# Reshaping an antibody interface against a rice acyl-CoA-binding protein

The target is acyl-CoA-binding domain-containing protein 2 from Oryza sativa subsp. japonica: MGLQEEFEEFAEKAKTLPDTISNEDKLLLYGLYKQATVGPVTTGRPGIFNLKDRYKWDAWKAVEGKSKEEAMADYITKVKQLLEEASASTS

The starting binder is an antibody Fv: VH: EVQLVQSGAEVKKPGASVKVSCKASGYTFTFHSIHWVRQAPGQGLEWIGGIDPDIGLAIYRRKFQGRVTMTADTSTSTVYMELSSLRSEDTAVYYCARANEVRGAYWGQGTLVTVSS VL: DVQVTQSPSSLSASVGDRVTITCRSSQSIADSNGNSYVSWYLHKPGKAPQLLIYEVSKRASGVPDRFSGSGSGTDFTLTISSLQPEDFATYYCMQLNYDSATFGQGTKVEIK

Backbone model:
Amino acid sequence: MGLQEEFEEFAEKAKTLPDTISNEDKLLLYGLYKQATVGPVTTGRPGIFNLKDRYKWDAWKAVEGKSKEEAMADYITKVKQLLEEASASTS
Amino acid sequence: EVQLVQSGAEVKKPGASVKVSCKASGYTFTFHSIHWVRQAPGQGLEWIGGIDPDIGLAIYRRKFQGRVTMTADTSTSTVYMELSSLRSEDTAVYYCARANEVRGAYWGQGTLVTVSS
Amino acid sequence: DVQVTQSPSSLSASVGDRVTITCRSSQSIADSNGNSYVSWYLHKPGKAPQLLIYEVSKRASGVPDRFSGSGSGTDFTLTISSLQPEDFATYYCMQLNYDSATFGQGTKVEIK
């Protein structure tokens, strides 16, 4: 299975992650996804009165140094880790 | 109607902590950030920081970093601001305000915190 | 740190007077698109601050049209075209930058 195909598979599987995963992990997945699909952030940092978008932007900015392929691989790895942890928590 | 109702006045000694509450009503609590502003006697307004209750993450003015913690409880639509290691210069009226993206249009009634030996 | 200075610190005026208050920042506060986020508040003792103007020149809901805001770059102005009895208060500008909000020191408008 190619990297792009595996990335798309785990992006779909990530929708099944429970709402109880940490905000830090949610933001990391968001940043990696944007880097993988769009590339480096090109917009300005949102202001302090829009904190949700600001934290999302910061998470994307933090991974801007990764190639799209590196971001895909890291995304897949993180989703696998979280799915494994969620499965262990439900047993 | 949007309302922000704060907890009552507090008297504290130096070195203690204070936790002020701000209960929101009249809107969807998780749609807007809540920010804290204070006014010391004879002084102007000073921004402390803000929290987004949907993601539970906050930003703090640098001078308060390490002494302030903001939390949100979505089940009660309430935000809390805790300020630790209190000093006499922390004596002030503390306000919460709901921010729309670039403005703070709705304010709580204020909470007087007095720090004295 | 962005510093915000209001001028004057206080003024005495009569009902009907035109009042102008300025707000100056130490750095340009426009975002990457050139937009400035400056607000003006009215504050009376024992009351919460009241938003008058946001985004430099937009009047908040319910605020009379005698209040107007203008400016760009580092210099911003609140104008009260004809002062009314209820307008005697302290006025604050607030400037947003990327990582903080900064209030000016306030301008007290007193009856002459």
């Amino acid at each position: 299975m190619g990297l792009q195909e595996e990335f798309e598979e785990f992006a779909e599987k990530a929708k099944t992650l429970p709402d109880t995963i940490s905000n830090e992990d949610k933001l990391l997945l968001y940043g990696l996804y944007k880097q993988a699909t769009v590339g480096p952030v090109t917009t300005g940092r949102p202001g302090i009165f829009n904190l949700k978008d600001r934290y999302k932007w910061d998470a994307w900015k933090a991974v801007e140094g990764k190639s799209k392929e590196e971001a895909m691989a890291d995304y897949i790895t993180k989703v696998k880790q979280l799915l494994e942890e969620a499965s262990a928590s439900t047993s | 109607e949007v309302q922000l109702v704060q907890s009552g006045a507090e008297v504290k000694k130096p070195g203690a902590s204070v936790k002020v509450s701000c209960k929101a009503s009249g809107y969807t609590f998780t749609f807007h950030s809540i920010h804290w502003v204070r006014q010391a006697p004879g002084q102007g307004l000073e921004w402390i920081g803000g929290i987004d209750p949907d993601i539970g993450l906050a930003i703090y003015r640098r001078k308060f970093q390490g002494r302030v913690t903001m939390t949100a409880d979505t089940s009660t639509s309430t935000v809390y601001m805790e300020l630790s290691s209190l000093r006499s210069e922390d004596t002030a009226v503390y306000y919460c305000a709901r921010a729309n993206e670039v403005r703070g249009a709705y304010w709580g009634q204020g909470t007087l915190v007095t720090v004295s030996s | 740190d962005v510093q915000v200075t209001q001028s004057p610190s206080s003024l005495s005026a009569s009902v009907g007077d035109r009042v102008t208050i300025t707000c100056r920042s130490s750095q340009s506060i426009a975002d990457s698109n050139g937009n400035s986020y400056v607000s003006w508040y009215l504050h009376k003792p024992g009351k919460a601050p009241q938003l008058l103007i946001y985004e430099v020149s937009k009047r908040a809901s319910g605020v009379p049209d005698r209040f107007s805001g203008s400016g760009s770059g580092t210099d911003f102005t609140l104008t009260i075209s004809s002062l009314q009895p209820e307008d005697f208060a302290t006025y604050y500008c607030m400037q947003l930058n990327y990582d903080s909000a900064t209030f000016g020191q306030g301008t007290k408008v007193e009856i002459k």

Binder residues are marked HC (heavy chain) or LC (light chain) and numbered sequentially along each chain. Unprefixed residues belong to the target.

The site combines loop residues G44, R45, I48, F49 and N50 with helical residues N23, K26, L51, K52, R54 and Y55. It offers hydrophobic side chains, notably I48, F49 and L51, alongside positively charged lysines and arginines. All structures and binding changes here are computational predictions, not experimental observations.

## HC S33->D + HC I55->E + HC A58->L

This variant is predicted to be a greatly improved binder and becomes the running best. In CDR-H1, HC S33 only grazes F49 and L51, whereas aspartate rests against L51 and hydrogen-bonds to the backbone of N50 and L51. In CDR-H2, HC E55 trades isoleucine's packing against K52 and Y55 for a salt bridge to K26, keeping its backbone bond to N23. HC L58 retains alanine's backbone bond to Y55.

Acidic side chains plausibly suit this basic site, though no single replacement can take the credit.

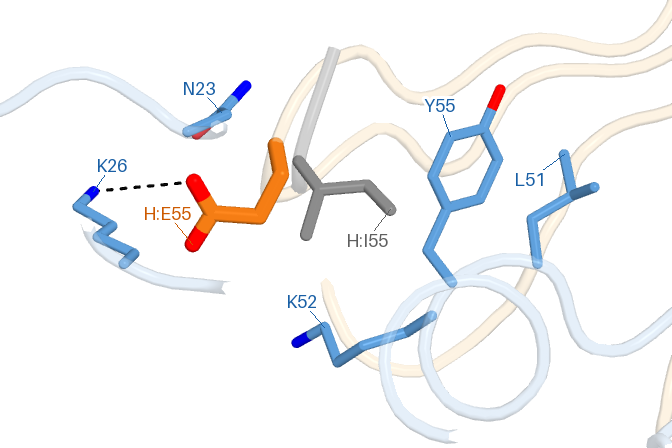
HC I55->E, with the old side chain gray, the new one orange, and target residues N23, K26, L51, K52 and Y55 blue. In every panel, a dashed line is a polar contact in that particular model; a bond that most other predictions lack is treated as absent in the text.

## HC I59->Y + LC L96->F

This variant is one to drop, with far worse predicted binding. In the running best, HC I59 lies against I48 and L51, and LC L96 against I48 and F49. With both made aromatic, the model cannot place the binder reliably, so crowding around I48 is only a guess.

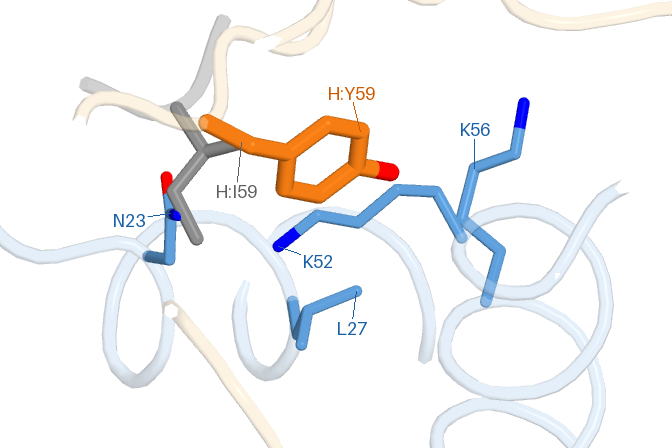
HC I59->Y, with the old binder overlaid on the new pose, near target N23, L27, K52 and K56.

## HC D52->E + LC Y98->G

Predicted affinity is slightly improved, and both replacements carry forward. HC E52 keeps aspartate's contacts with L51 and K52 and adds a salt bridge to K52, perhaps through its longer reach. In CDR-L3, LC Y98 bonds to R54 through its backbone, which glycine can do too.

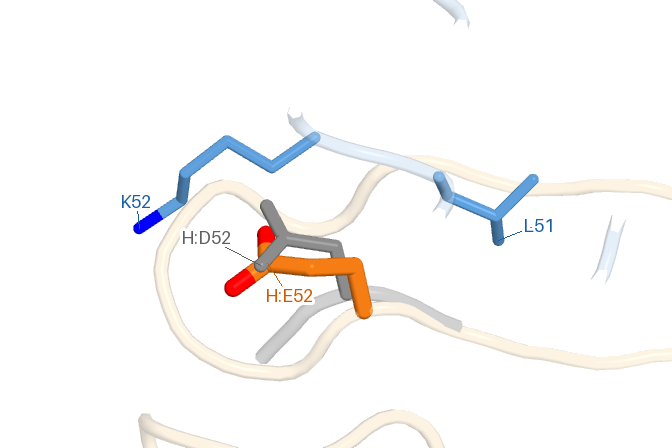
HC D52->E beside target L51 and K52.

## LC S100->V

This replacement yields a binder expected to grip about as firmly as the running best, so serine stays. Either residue only brushes I48. Elsewhere, HC H35 gains contact with I48 and HC N100 with F49, while HC E55 loses its salt bridge to K26, to no apparent net effect.

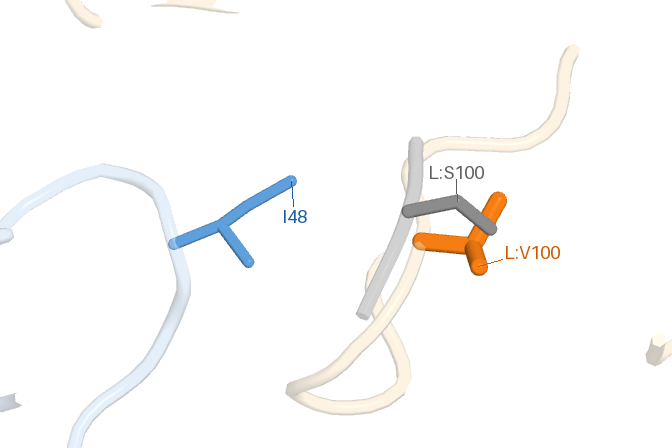
LC S100->V beside target I48.

## HC I59->F + HC E101->L

In the model, this variant behaves as a severely compromised binder and is set aside. HC F59 touches I48 and L51 as isoleucine does. In CDR-H3, HC E101 skims F49 and N50, while leucine skims only F49. HC H35 loses its hydrogen bond to the I48 backbone, suggesting that one or both replacements disturb how the target loop sits.

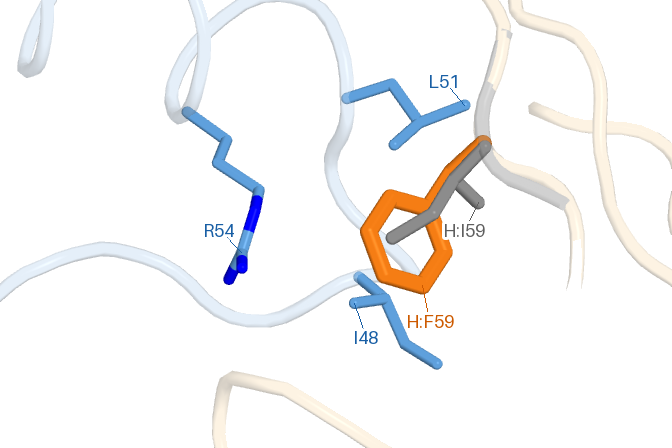
HC I59->F among target I48, L51 and R54.

## HC E101->D + LC I29->L

The prediction here is no real gain or loss, and neither replacement is kept. The shorter HC D101 retains the negative charge but gives up glutamate's faint contacts with F49 and N50. LC position 29, in CDR-L1, has no lasting contact with the target as either residue, which fits the neutral result.

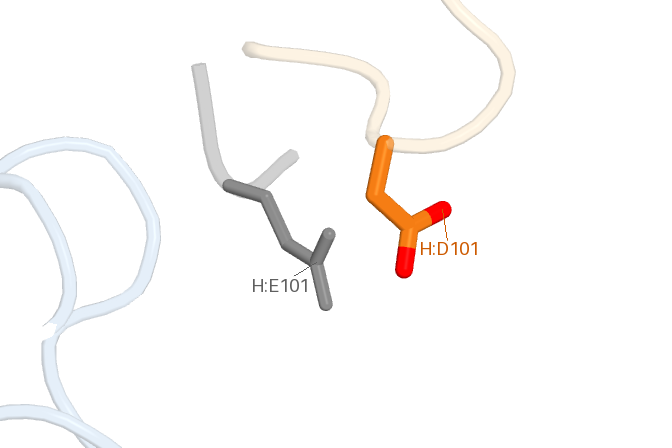
HC E101->D, with the old binder overlaid on the new pose and no target residue close enough to draw.

## LC D99->N

Computed affinity is essentially unaltered, so aspartate remains. LC D99 forms salt bridges to R45 and R54, and asparagine hydrogen-bonds to the same arginines. A polar group of this length seems sufficient, even without a charge.

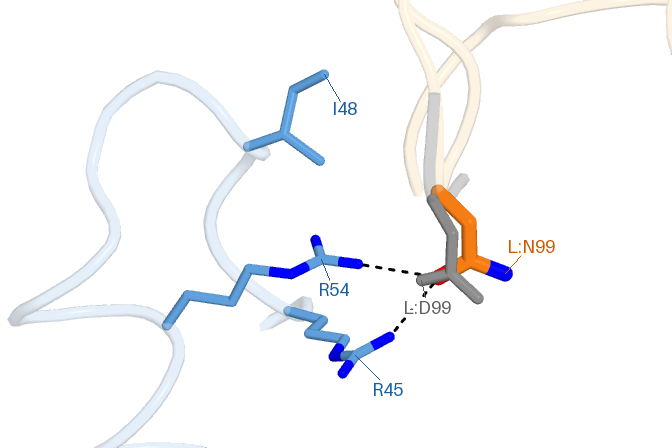
LC D99->N with target R45, I48 and R54.

## LC A101->R

The resulting binder is predicted to grip far less firmly than the running best and is discarded. LC A101, in CDR-L3, sits at the fringe of I48 and F49. Arginine leaves the binding geometry uncertain, but a long, charged side chain probably fits poorly beside these hydrophobic residues.

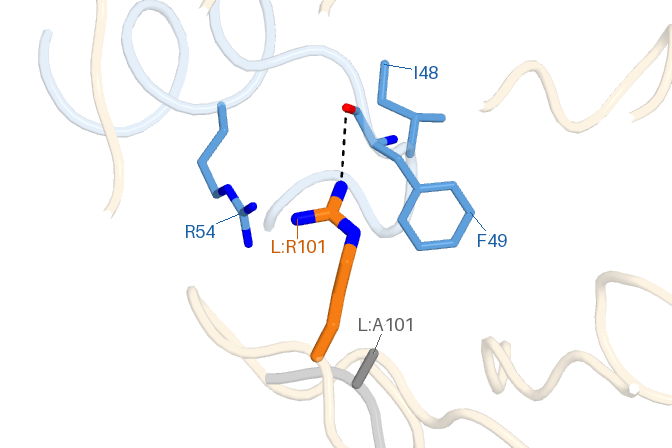
LC A101->R with target I48, F49 and R54.

## LC S100->V + LC A101->W

This variant is modelled as a much weaker binder and is not kept. The original residues lightly touch I48, with LC A101 also near F49, but the new complex is too uncertain to interpret. Because LC S100->V alone is neutral, suspicion falls on tryptophan. Together with the arginine result, this suggests little room at LC position 101.

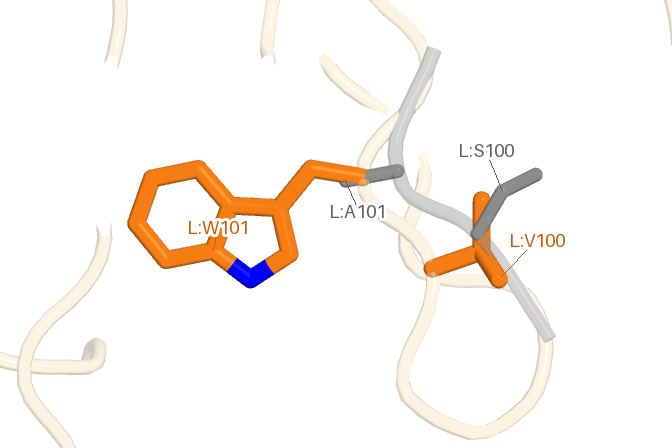
LC S100->V + LC A101->W, with the old binder overlaid on the new pose and no target residue within drawing range.

## HC I59->V + HC N100->I + LC M94->H

This combination is dropped, as it is expected to bind far worse. HC V59 still meets I48 and L51, LC H94 still meets F49, and HC position 100 has no stable contact before or after. However, LC L96 loses F49, and the salt bridge from HC E55 to K26 disappears. A smaller valine or more polar histidine might loosen the hydrophobic packing, but their effects cannot be separated.

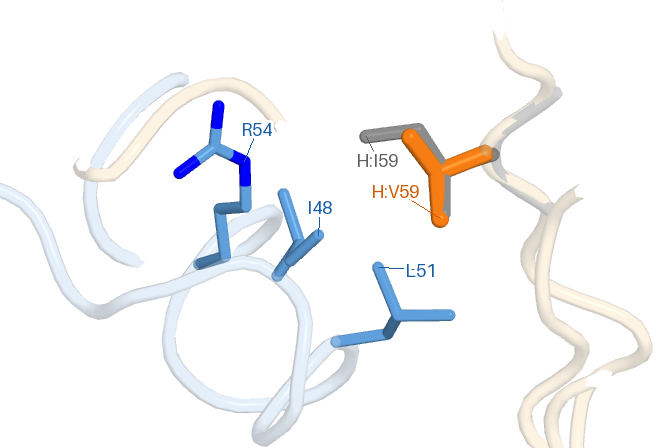
HC I59->V among target I48, L51 and R54.

## HC E101->D + LC L96->D

Predicted affinity is heavily compromised, and the running best stands. HC D101 again withdraws from the target. LC D96 gives up leucine's contact with F49, lying against G47 and I48 and bonding to the I48 backbone. Meanwhile, HC H35 loses its own bond to that backbone, and HC E55 loses its links to N23 and K26.

Since HC E101->D is tolerated in an earlier pairing, the likelier cause is the charge placed at LC position 96, against a hydrophobic surface.

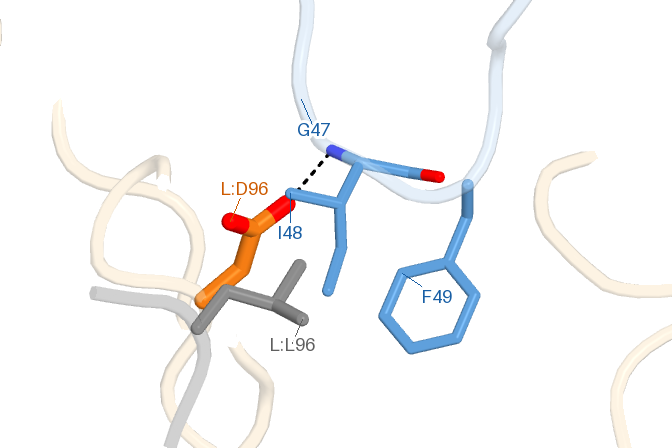
LC L96->D with target G47, I48 and F49.

## LC L96->I

This replacement gives a binder computed to hold on about as firmly as the running best, and leucine is retained. Isoleucine covers the same I48 and F49, while LC Y37 and HC N100 gain contact with F49 and LC S32 bonds to the R45 backbone. Similar size and hydrophobicity appear to preserve the fit, though the extra contacts bring no clear benefit.

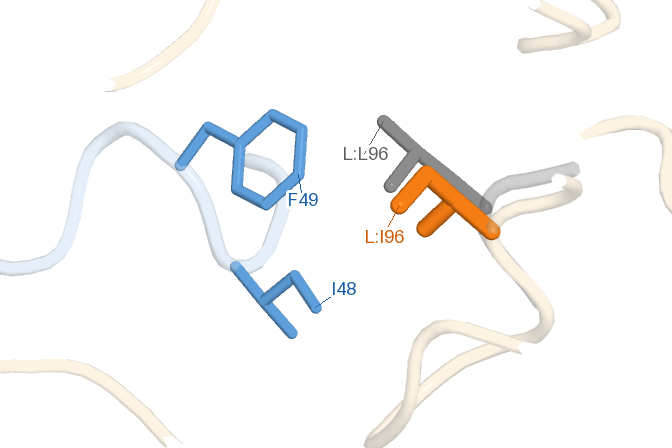
LC L96->I beside target I48 and F49.

## HC E101->L

This variant behaves as a weaker binder in the prediction and is rejected. Leucine presses against F49, which glutamate only skims, but hydrogen bonds from HC D33 to the N50 backbone and HC H35 to the I48 backbone are lost. The new hydrophobic contact may come at their expense. The larger decline when this replacement accompanies HC I59->F suggests that phenylalanine adds its own penalty.

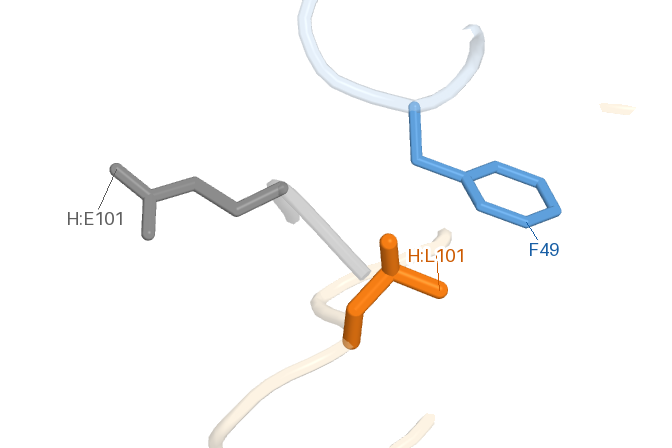
HC E101->L near target F49, with the old binder overlaid on the new pose.

## LC L96->F + LC D99->Q

This pair is dropped for far worse modelled binding. LC F96 keeps I48 and F49 and also reaches G47. LC Q99 loses aspartate's salt bridges to R45 and R54, merely brushing I48 and R54, and HC E55 loses its bonds to N23 and K26. The ring may shift the binder, or glutamine may be too long to engage the arginines as asparagine does.

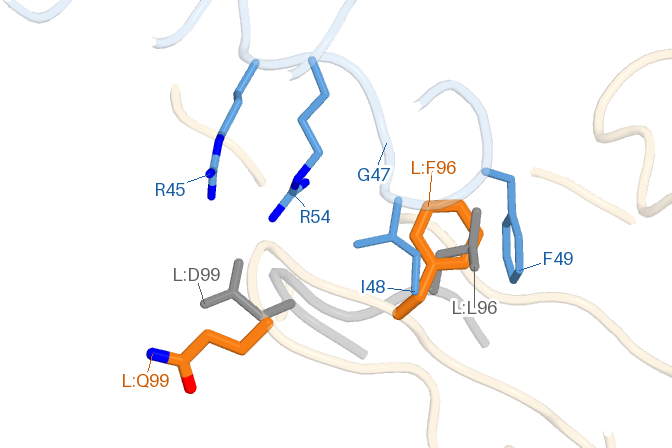
LC L96->F + LC D99->Q with target R45, G47, I48, F49 and R54.

## HC D33->F + HC E55->N + HC V102->W

Computed affinity is sharply reduced, so none of these carries forward. The replacements remove the carboxylates that engage the N50 and L51 backbone and K26, and add bulk where HC V102 grazes F49. Any of them could hurt, and there is no dependable structure to say which.

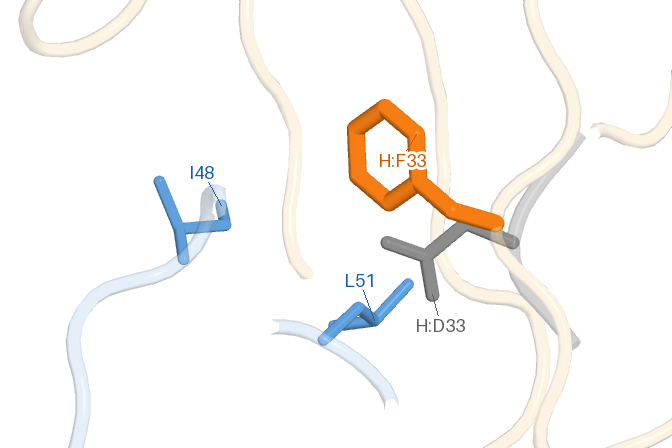
HC D33->F near target I48 and L51, with the old binder overlaid on the new pose.

## HC G104->L

This replacement yields a binder predicted to grip more firmly, making it the running best. Glycine at this CDR-H3 position hardly reaches F49, whereas leucine settles against it. HC D33 and LC A101 also gain contact with F49. Leucine probably fills spare space around the ring, and it does so without costing the existing hydrogen bonds.

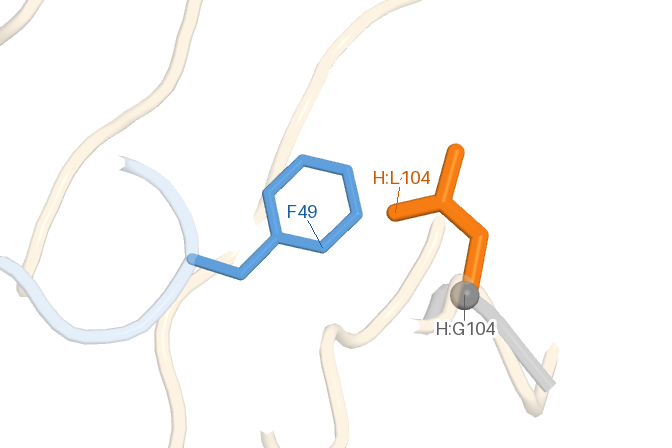
HC G104->L beside target F49.

## HC V102->T

This variant is modelled as equivalent to the running best, so valine stays. Both similarly shaped residues only skim F49, which may explain why a hydroxyl is tolerated. HC D33 and LC A101 lose contact with F49, and HC E55 loses its salt bridge to K26, without an evident cost.

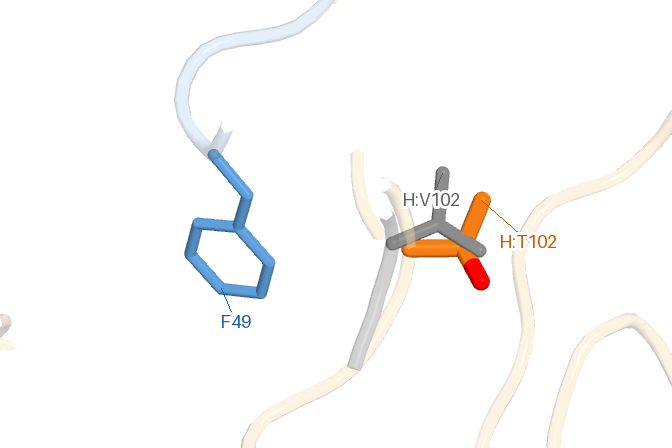
HC V102->T beside target F49.

## HC E55->H + HC L104->W

This one is discarded, with binding predicted to be far worse. HC H55 keeps its contacts with N23 but lacks the salt bridge to K26. HC W104 loses leucine's hold on F49, and the bonds from HC D33 to the N50 backbone and HC H35 to the I48 backbone disappear. Neutral variants also lose the K26 bridge, so an oversized tryptophan is a plausible cause, though it is not tested alone.

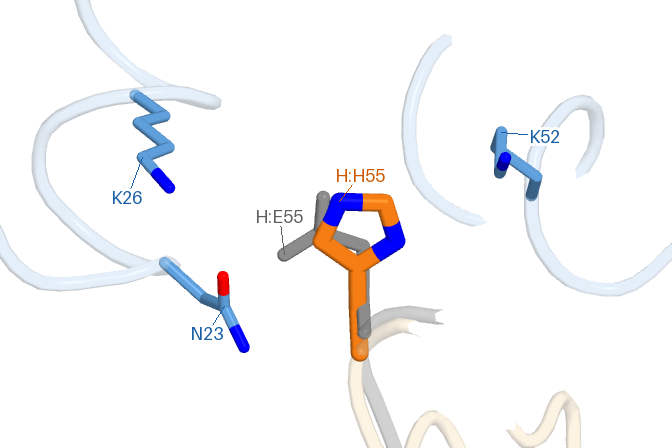
HC E55->H with target N23, K26 and K52.

## LC M94->V

Expected affinity is about unchanged, and methionine is kept. LC M94 reaches F49 from CDR-L3, while the shorter valine makes no sustained target contact. That contact appears dispensable here, perhaps because other side chains still surround the ring.

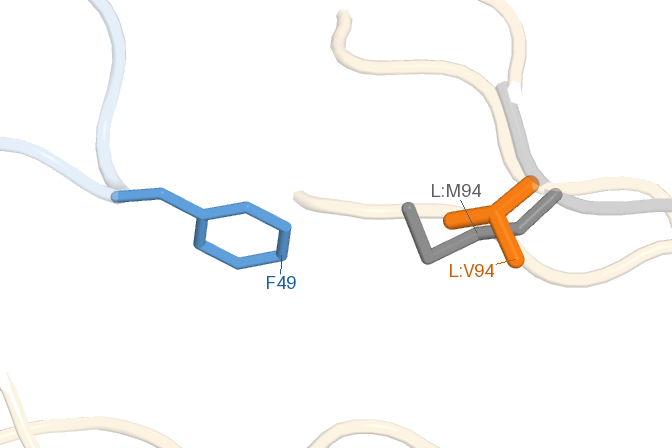
LC M94->V near target F49.

## The overall best design

The best design carries HC S33->D + HC D52->E + HC I55->E + HC A58->L + HC G104->L + LC Y98->G. It is predicted to bind far better than the start, with a confidently modelled interface.

Its sequence is: VH: EVQLVQSGAEVKKPGASVKVSCKASGYTFTFHDIHWVRQAPGQGLEWIGGIEPDEGLLIYRRKFQGRVTMTADTSTSTVYMELSSLRSEDTAVYYCARANEVRLAYWGQGTLVTVSS VL: DVQVTQSPSSLSASVGDRVTITCRSSQSIADSNGNSYVSWYLHKPGKAPQLLIYEVSKRASGVPDRFSGSGSGTDFTLTISSLQPEDFATYYCMQLNGDSATFGQGTKVEIK

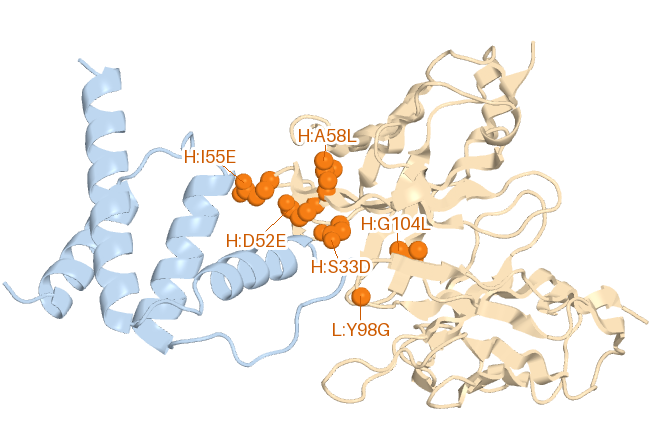
The final complex, with the target pale blue, the binder pale orange and side chains that differ from the start as orange spheres.

## What this target wants from a binder

The predictions favor a close-fitting hydrophobic surface around I48, F49 and L51. HC W47, HC I59 and LC L96 cover I48, while HC L57 and HC I59 meet L51. HC A99, HC L104, LC L96 and LC A101 help enclose F49. Medium-sized aliphatic side chains look best at HC positions 59 and 104 and LC position 96, with a small one at LC position 101. Only HC L104 shows a predicted gain in isolation.

They also favor hydrogen bonds to the target backbone from HC D33 and HC H35. Every variant seen to lose the bond between HC H35 and I48 is predicted to bind worse. Around this core, HC E52 and HC D54 pair with K52, HC E55 with K26, and LC D99 with R45 and R54. Not every charge pair is needed: asparagine serves at LC position 99, and the K26 bridge can lapse without penalty.

The changes to avoid are bulk at LC position 101 and leucine in place of the acid at HC position 101. Combined replacements also argue, less directly, against aromatics at HC position 59, phenylalanine or aspartate at LC position 96, and tryptophan at HC position 104. Extra packing around F49 is favored only where it leaves the hydrogen bonds to the target backbone intact.